# Minibinder review: two helices against a FAS1 domain

The target is a FAS1 domain-containing protein from the archaeon *Methanocella*, and the binder is an 80-residue minibinder. All structures and outcomes here come from computation; no binding has been measured.

Target sequence: MGDVLRPLNEMTASEVLGEEGMFTNFIRALELSGVGDMLEKKGPYTIFAPTDEVFNEYTMGGLAGSAKLEDLLWHFIVPGKYTYEDLHRLHLLKTVGGYLLRIEAHDGIRVNGADIAKPDIPYNKGVIHEITKAEGP

Starting binder sequence: SEERRRELIKRGRVLPFLKEVFDQSLGAKRQVRAAAEASGSPRLAADAARRKRPLENFAVAHAQMVQDWQRDLGDFLRSQ

A model of the two together, with the target as the first chain:
């Protein structure tokens, strides 16, 4: 019961996501790249945390183009705190890496074609939205 | 020099991680391709083949990254 007693807003993003087991590669990448440490030095941030399936597909496509791992990770991270409600009012967000996330709000929200499956998860420097592979067109 | 050493250590850890991600991705694509071929649909088979191209490109890129890392490590060790 150890981590159950800690409020999520006192935990790092890796600690919050580690409880679910679907974000293994994203968490490891944050550690190996040093981006995880940088997230703790500054903020606030909005993190669109990809499942392993989303992460793997994105990484293989991106690194085939010679991008560094840390550069790809910054594609999932936006400066500032944007709740799920905030996202309904937006069409684009600019990531730390300077890339654009296209936001499509219908019955739910898609970010660059990935579905937000679990929104508004707090962590010690902001908010996490878990993203999964979209079902259907 | 200390920055150089840390960078080489990081690359040495990142490259095997990327190989693990590649192996996971390759397994998933092989399953999709096998299902497409079993279906008898030329469209599904062509789509599965096209989706495998990024992995083939990555395999070439990863081999180059390993060679570059080995070269850079050798240069660093000679500079000590």
């Amino acid at each position: 019961m150890g981590d159950v007693l800690r409020p999520l807003n006192e935990m790092t993003a890796s600690e919050v996501l580690g409880e679910e087991g679907m974000f293994t590669n994203f968490i490891r990448a944050l550690e190996l790249s040093g981006v995880g440490d940088m997230l703790e030095k500054k903020g606030p941030y909005t993190i669109f945390a990809p499942t392993d399936e989303v992460f793997n597909e994105y990484t293989m496509g991106g690194l085939a183009g010679s991008a560094k791992l840390e550069d790809l990770l910054w594609h999932f991270i936006v400066p500032g705190k944007y709740t799920y409600e905030d996202l309904h009012r937006l069409h684009l967000l600019k990531t730390v890496g300077g890339y654009l996330l296209r936001i499509e709000a219908h019955d739910g929200i898609r970010v660059n074609g990935a579905d937000i499956a679990k929104p508004d998860i707090p962590y010690n420097k902001g908010v996490i939205h878990e993203i999964t592979k979209a079902e259907g067109p | 020099s200390e920055e150089r050493r840390r960078e080489l250590i990081k690359r040495g850890r990142v490259l095997p991680f990327l190989k693990e991600v590649f192996d996971q991705s390759l397994g998933a694509k092989r399953q999709v391709r096998a299902a497409a071929e079993a279906s008898g649909s030329p469209r599904l088979a062509a789509d599965a083949a096209r989706r495998k191209r990024p992995l083939e490109n990555f395999a070439v890129a990863h081999a180059q990254m390993v060679q570059d890392w080995q070269r850079d490590l050798g240069d660093f060790l000679r500079s000590q």

The starting design lays two helices across the target. On helix 1, F17 fills a pocket formed by target residues N25, R28, A29, L32, F55 and L69. Around it, K10 contacts S33 and forms a salt bridge with E70, R13 rests against L32, V14 against L69, and L18 against L63. Further along, V21 meets N56 and M60, F22 meets M60, and Q24 hydrogen-bonds to N25 and N56. Helix 2 adds L55 on M60 and F58 on M60 and L63. The site is therefore a greasy groove with polar and charged residues at its edges. This design is the first reference.

## Q24->V/P54->I

Provided Q24->V/P54->I is present, the binder's hold on the target is predicted to loosen a great deal. On helix 1, Q24 gives up its hydrogen bonds to N25 and N56, and V24 only grazes N56. On helix 2, I54 makes fuller contact with M60 than P54 did, but V21 loses M60. K10 gains a hydrogen bond to the backbone of S33, and R51 a salt bridge with E57. The likely problem is that valine cannot hydrogen-bond to the two asparagines through its side chain. The reference stays.

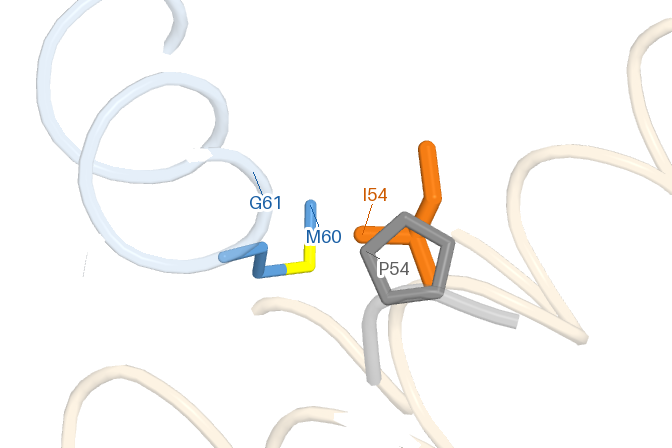
Substitution P54->I, with the old side chain in gray, the new one in orange and target residues M60 and G61 in blue. Throughout, dashed lines are the polar contacts of just the one model drawn; some don't hold up in repeat predictions, and the text doesn't count them.

## F17->Y/V21->W

Here's my read on F17->Y/V21->W: probably a large loss in affinity. Both positions are on helix 1, F17 in its pocket and V21 against N56 and M60. The model finds no placement for this mutant that it can trust, so no new contacts can be read. One inference is that the added hydroxyl and the much bulkier tryptophan are hard to fit in a closely packed region, though the two effects cannot be separated. The reference stays.

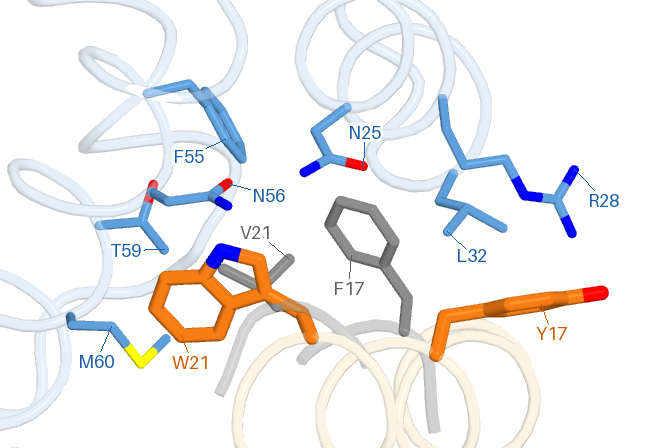
Substitutions F17->Y and V21->W laid onto the earlier design's pose, near target residues N25, R28, L32, F55, N56, T59 and M60.

## K10->Q/R13->A

If K10->Q/R13->A is engineered into this binder, the target is predicted to find it an essentially unchanged partner. Both residues are on helix 1. K10 loses its salt bridge with E70, but the Q10 side chain hydrogen-bonds to the backbone of L32 and S33. R13 had rested on L32, which A13 hardly reaches. Glutamine's polar side chain may make up for the lost charge. With no gain, the reference stays.

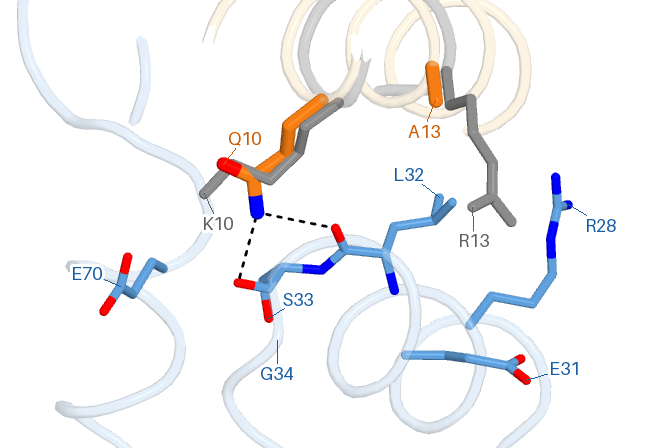
Substitutions K10->Q and R13->A beside target residues R28, E31, L32, S33, G34 and E70.

## F17->M/F58->W

Carrying F17->M/F58->W, the binder forms an interaction with the target that is predicted to be much weaker than the reference's. F17 is the helix 1 pocket residue, and F58 covers M60 and L63 from helix 2. Again the modelled complex has no dependable arrangement. Methionine lacks F17's aromatic ring and tryptophan is larger than F58, so either change could upset the packing. The reference stays.

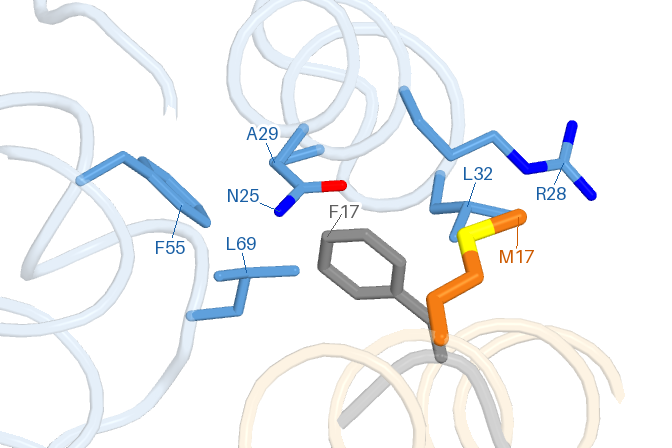
Substitution F17->M laid onto the earlier design's pose, with target residues N25, R28, A29, L32, F55 and L69.

## R13->I/Q24->N

If the binder takes on R13->I/Q24->N, its engagement with the target will likely be severely impaired. I13 keeps R13's contact with L32, and K10 gains a hydrogen bond to the backbone of S33. Q24, however, had bonded to N25 and N56, and N24 holds no lasting contact with the target. Asparagine has the same amide group on a shorter side chain, so reach is a plausible explanation. The reference stays.

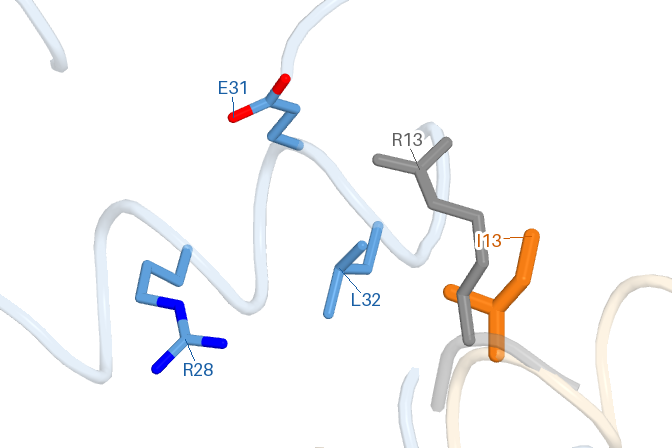
Substitution R13->I near target residues R28, E31 and L32.

## V14->E/F22->Y

With the starting design as the baseline, V14->E/F22->Y is predicted to raise affinity for the target. Both helix 1 residues keep their partners: E14 still lies against L69 and Y22 against M60. Nearby, K10 gains a hydrogen bond to the backbone of S33, V21 reaches T59, and S25 reaches M60. These extra contacts may account for the gain, but the pair was modelled together, so neither substitution can claim it. Both are carried forward, and this mutant becomes the reference.

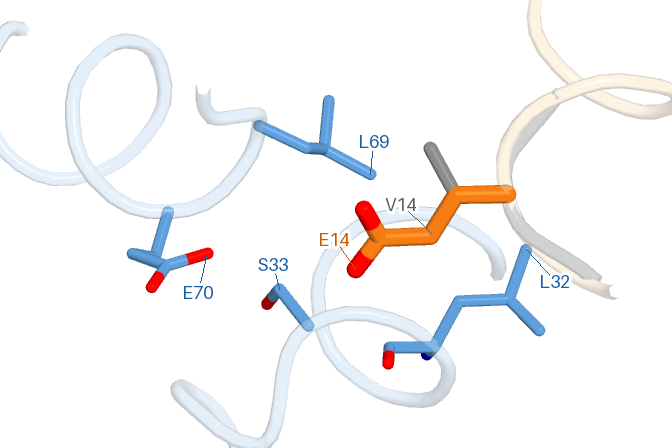
Substitution V14->E beside target residues L32, S33, L69 and E70.

## E14->Y/Q24->N

Provided E14->Y/Q24->N is present, the binder's hold on the target is predicted to loosen greatly. Y14 still touches L69, while N24 loses Q24's bonds to N25 and N56. The hydrogen bond from K10 to the backbone of S33 goes, as do V21's contact with T59 and S25's with M60. The shorter amide side chain is again a reasonable suspect, but replacing E14 may contribute. The reference keeps E14 and Q24.

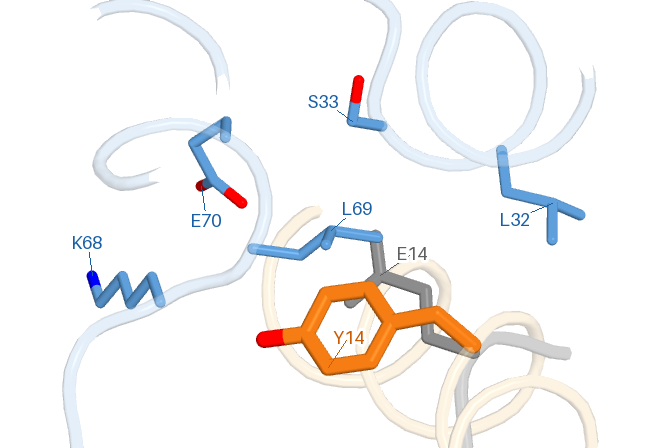
Substitution E14->Y near target residues L32, S33, K68, L69 and E70.

## K10->Y/F58->I

Here's my read on K10->Y/F58->I: probably a large loss in affinity. K10 had a salt bridge with E70 and a hydrogen bond to the backbone of S33; Y10 settles on nothing. On helix 2, I58 keeps M60 but loses L63, which M65 now contacts instead. S25's contact with M60 and R51's salt bridge with E57 also vanish. Tyrosine carries no positive charge to pair with E70, and isoleucine has less surface than phenylalanine, so both changes may cost something. The reference stays.

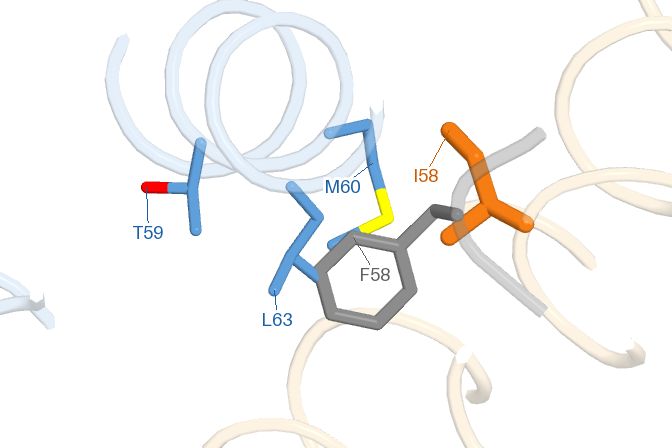
Substitution F58->I with target residues T59, M60 and L63.

## R13->Y/E14->T

If R13->Y/E14->T is engineered into this binder, the target is predicted to find it a far looser partner. These helix 1 neighbors had rested on L32 and L69 respectively. The mutant yields no reliable modelled interface, so its contacts cannot explain the drop. Both charges are lost and a bulky ring arrives at position 13; any of these could matter. The reference stays.

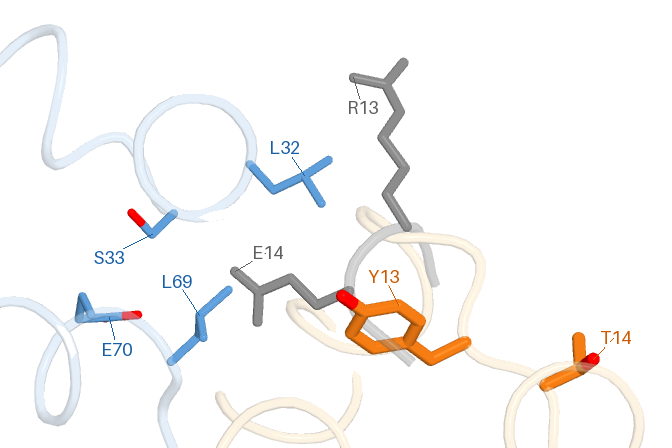
Substitutions R13->Y and E14->T laid onto the earlier design's pose, near target residues L32, S33, L69 and E70.

## K19->L/P54->D

Carrying K19->L/P54->D, the binder forms an interaction with the target that is predicted to be stronger than the reference's. Position 19, on helix 1, has no steady target contact before or after. On helix 2, P54 only brushed M60, whereas D54 sits against M60 and G61. R51 also gains contact with E57, although R50 comes near the like-charged K133. Proline fits poorly within helices, so its removal may help, but K19->L cannot be ruled out as a contributor. Both substitutions are carried forward into a new reference.

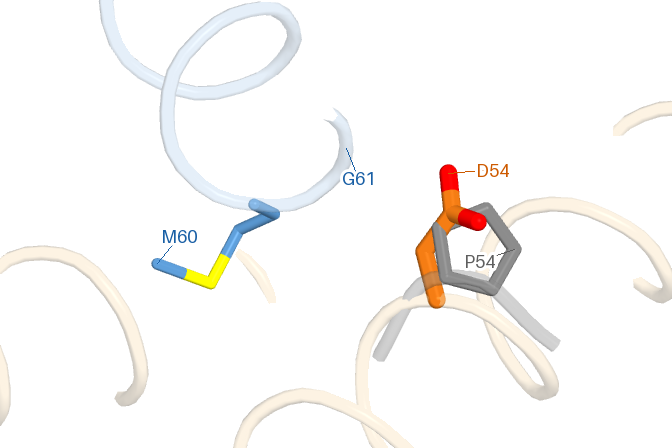
Substitution P54->D with target residues M60 and G61.

## K10->Q/A61->G

If the binder takes on K10->Q/A61->G, its engagement with the target will likely be preserved, with little difference either way. Q10 keeps contact with S33 and the hydrogen bond to its backbone, but loses the salt bridge with E70. On helix 2, A61 had rested on A64; G61 has only slight contact with G65. Glutamine's remaining polar bond may be enough here. The reference stays.

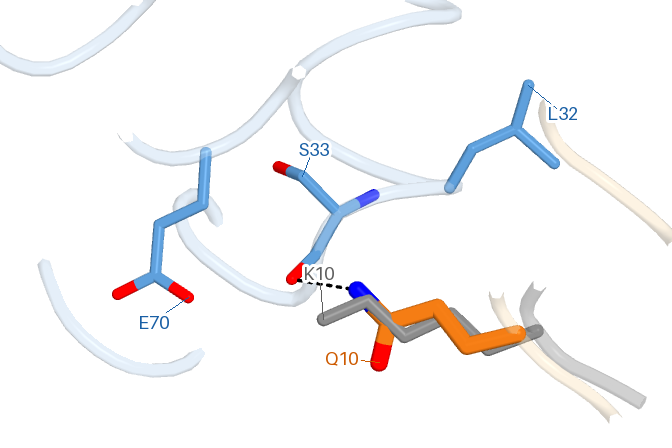
Substitution K10->Q near target residues L32, S33 and E70.

## L55->Q/F58->D

With the reference as the baseline, L55->Q/F58->D is predicted to lower affinity for the target sharply. L55 covers M60, and F58 covers M60 and L63, all from helix 2. The model gives no trustworthy placement once both are replaced. The inference is simple: polar and charged side chains are poor company for methionine and leucine. The reference stays.

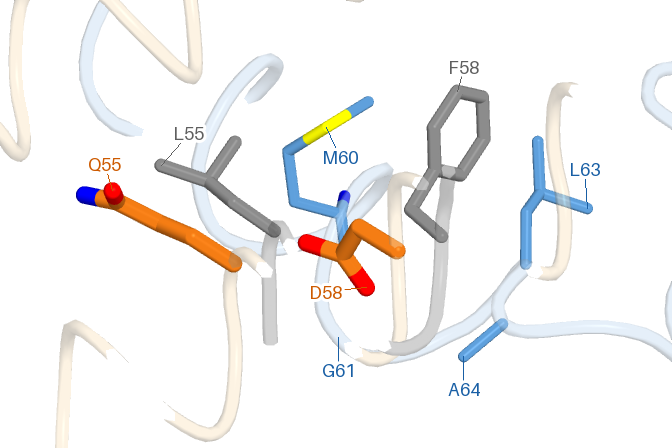
Substitutions L55->Q and F58->D laid onto the earlier design's pose, with target residues M60, G61, L63 and A64.

## Q24->Y/D54->M

Provided Q24->Y/D54->M is present, the binder's hold on the target is predicted to loosen markedly. Y24 barely meets N56 and loses the hydrogen bonds Q24 made to N25 and N56. M54 keeps M60 but not G61. Y22's contact with M60 and R51's with E57 also disappear. Tyrosine's bulky ring is a poor stand-in for a slim amide, which may explain part of the loss. The reference stays.

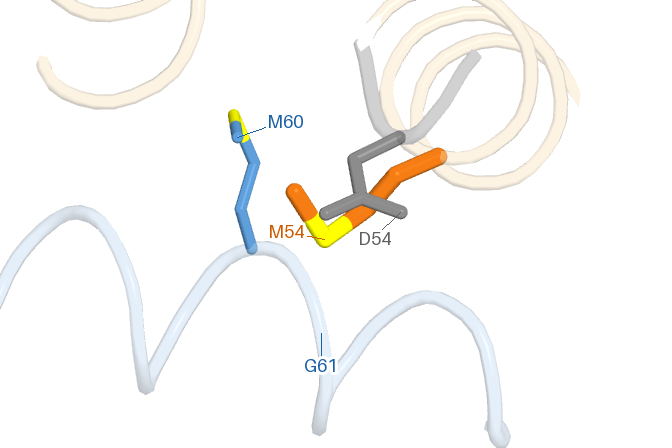
Substitution D54->M beside target residues M60 and G61.

## Y22->V/R50->N

Here's my read on Y22->V/R50->N: probably a large loss in affinity. V22 scarcely reaches M60, which Y22 had covered. R50 had sat near K133, and N50 has no steady contact. R51 loses E57 and A61 loses A64. Valine's smaller, non-aromatic side chain likely covers M60 less well; removing the like charge near K133 does not offset the damage. The reference stays.

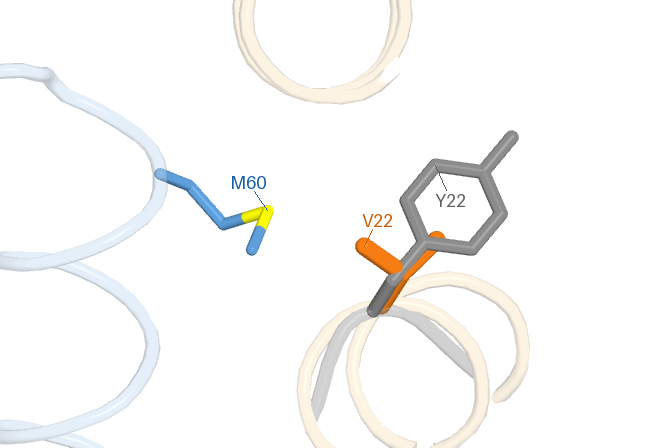
Substitution Y22->V near target residue M60.

## F17->L/L55->M

If F17->L/L55->M is engineered into this binder, the target is predicted to find it a much looser partner. F17 fills the main pocket from helix 1, and L55 covers M60 from helix 2. No dependable interface emerges from the model. Leucine is greasy but lacks the aromatic ring, which may leave the pocket poorly filled; the part played by L55->M is unknown. The reference stays.

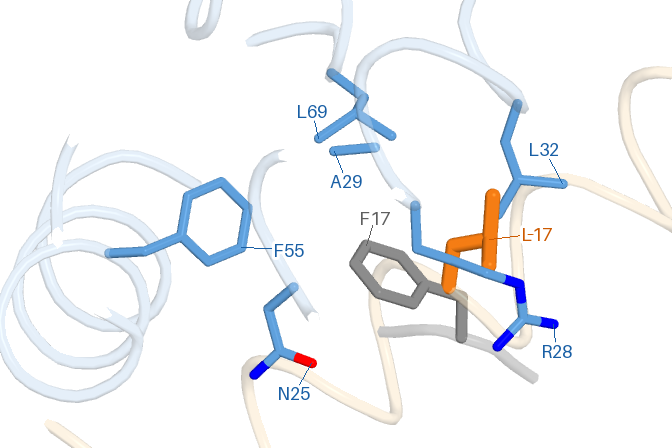
Substitution F17->L laid onto the earlier design's pose, with target residues N25, R28, A29, L32, F55 and L69.

## E14->W/R50->A

Carrying E14->W/R50->A, the binder forms an interaction with the target that is predicted to be much weaker than the reference's. W14 touches A67, K68, L69 and E70, where E14 met only L69. A50 has no steady contact, and R50's proximity to K133 is gone. The whole pose shifts: H62 and W69 gain contacts with M60, while K10 loses S33 and S25 loses M60. Tryptophan's bulk may drive the shift, but the contact changes alone do not explain so large a drop. The reference stays.

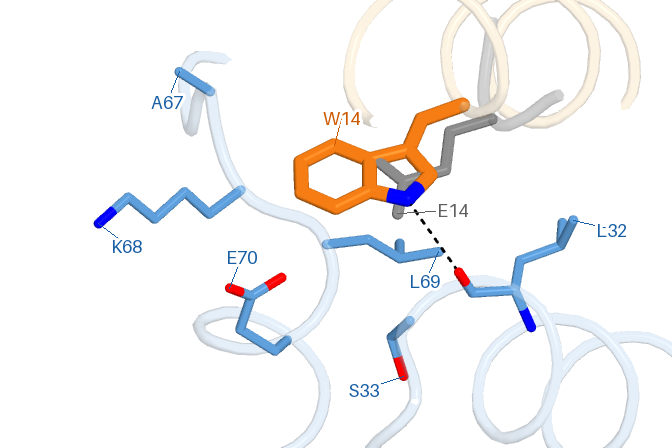
Substitution E14->W with target residues L32, S33, A67, K68, L69 and E70.

## The resulting design

The best design is the one carrying V14->E, F22->Y, K19->L and P54->D. It is predicted to bind far more strongly than the starting design.

Final binder sequence: SEERRRELIKRGRELPFLLEVYDQSLGAKRQVRAAAEASGSPRLAADAARRKRDLENFAVAHAQMVQDWQRDLGDFLRSQ

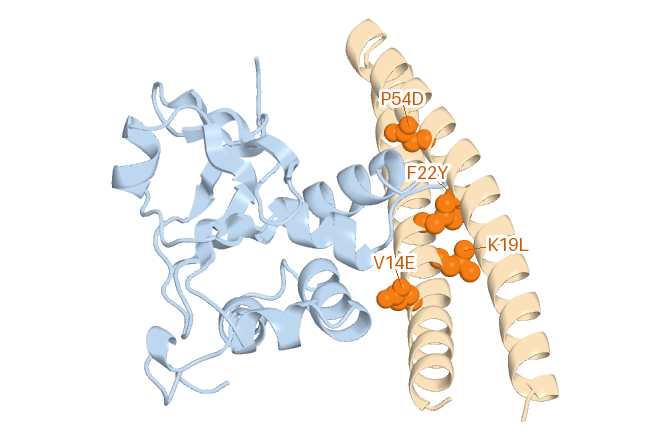
The whole final complex, with the target in pale blue, the binder in pale orange and the side chains that differ from the start as orange spheres.

## What this target wants from a binder

The predictions favor an aromatic anchor at F17, set among N25, R28, A29, L32, F55 and L69. Tyrosine, methionine and leucine all coincide with large losses there. Q24 looks just as demanding: valine, asparagine and tyrosine each lose its hydrogen bonds to N25 and N56. Every one of these mutants carried a second substitution, so the pattern is suggestive rather than proven.

Around M60 and L63, keep L55 and F58 greasy and well fitted; neither polar replacements nor the other hydrophobic ones tried did well. At position 22, favor an aromatic side chain, since tyrosine belongs to an improved pair and valine to a poor one.

The rim is mixed. Position 10 accepts lysine or glutamine, both able to hydrogen-bond near S33, but tyrosine appears in a failed pair. R13 may tolerate trimming to alanine. Glutamate at position 14 and aspartate at position 54 are worth keeping, though their separate contributions remain unresolved. Avoid large aromatics at position 14, and do not count on extra contacts alone to signal tighter predicted binding.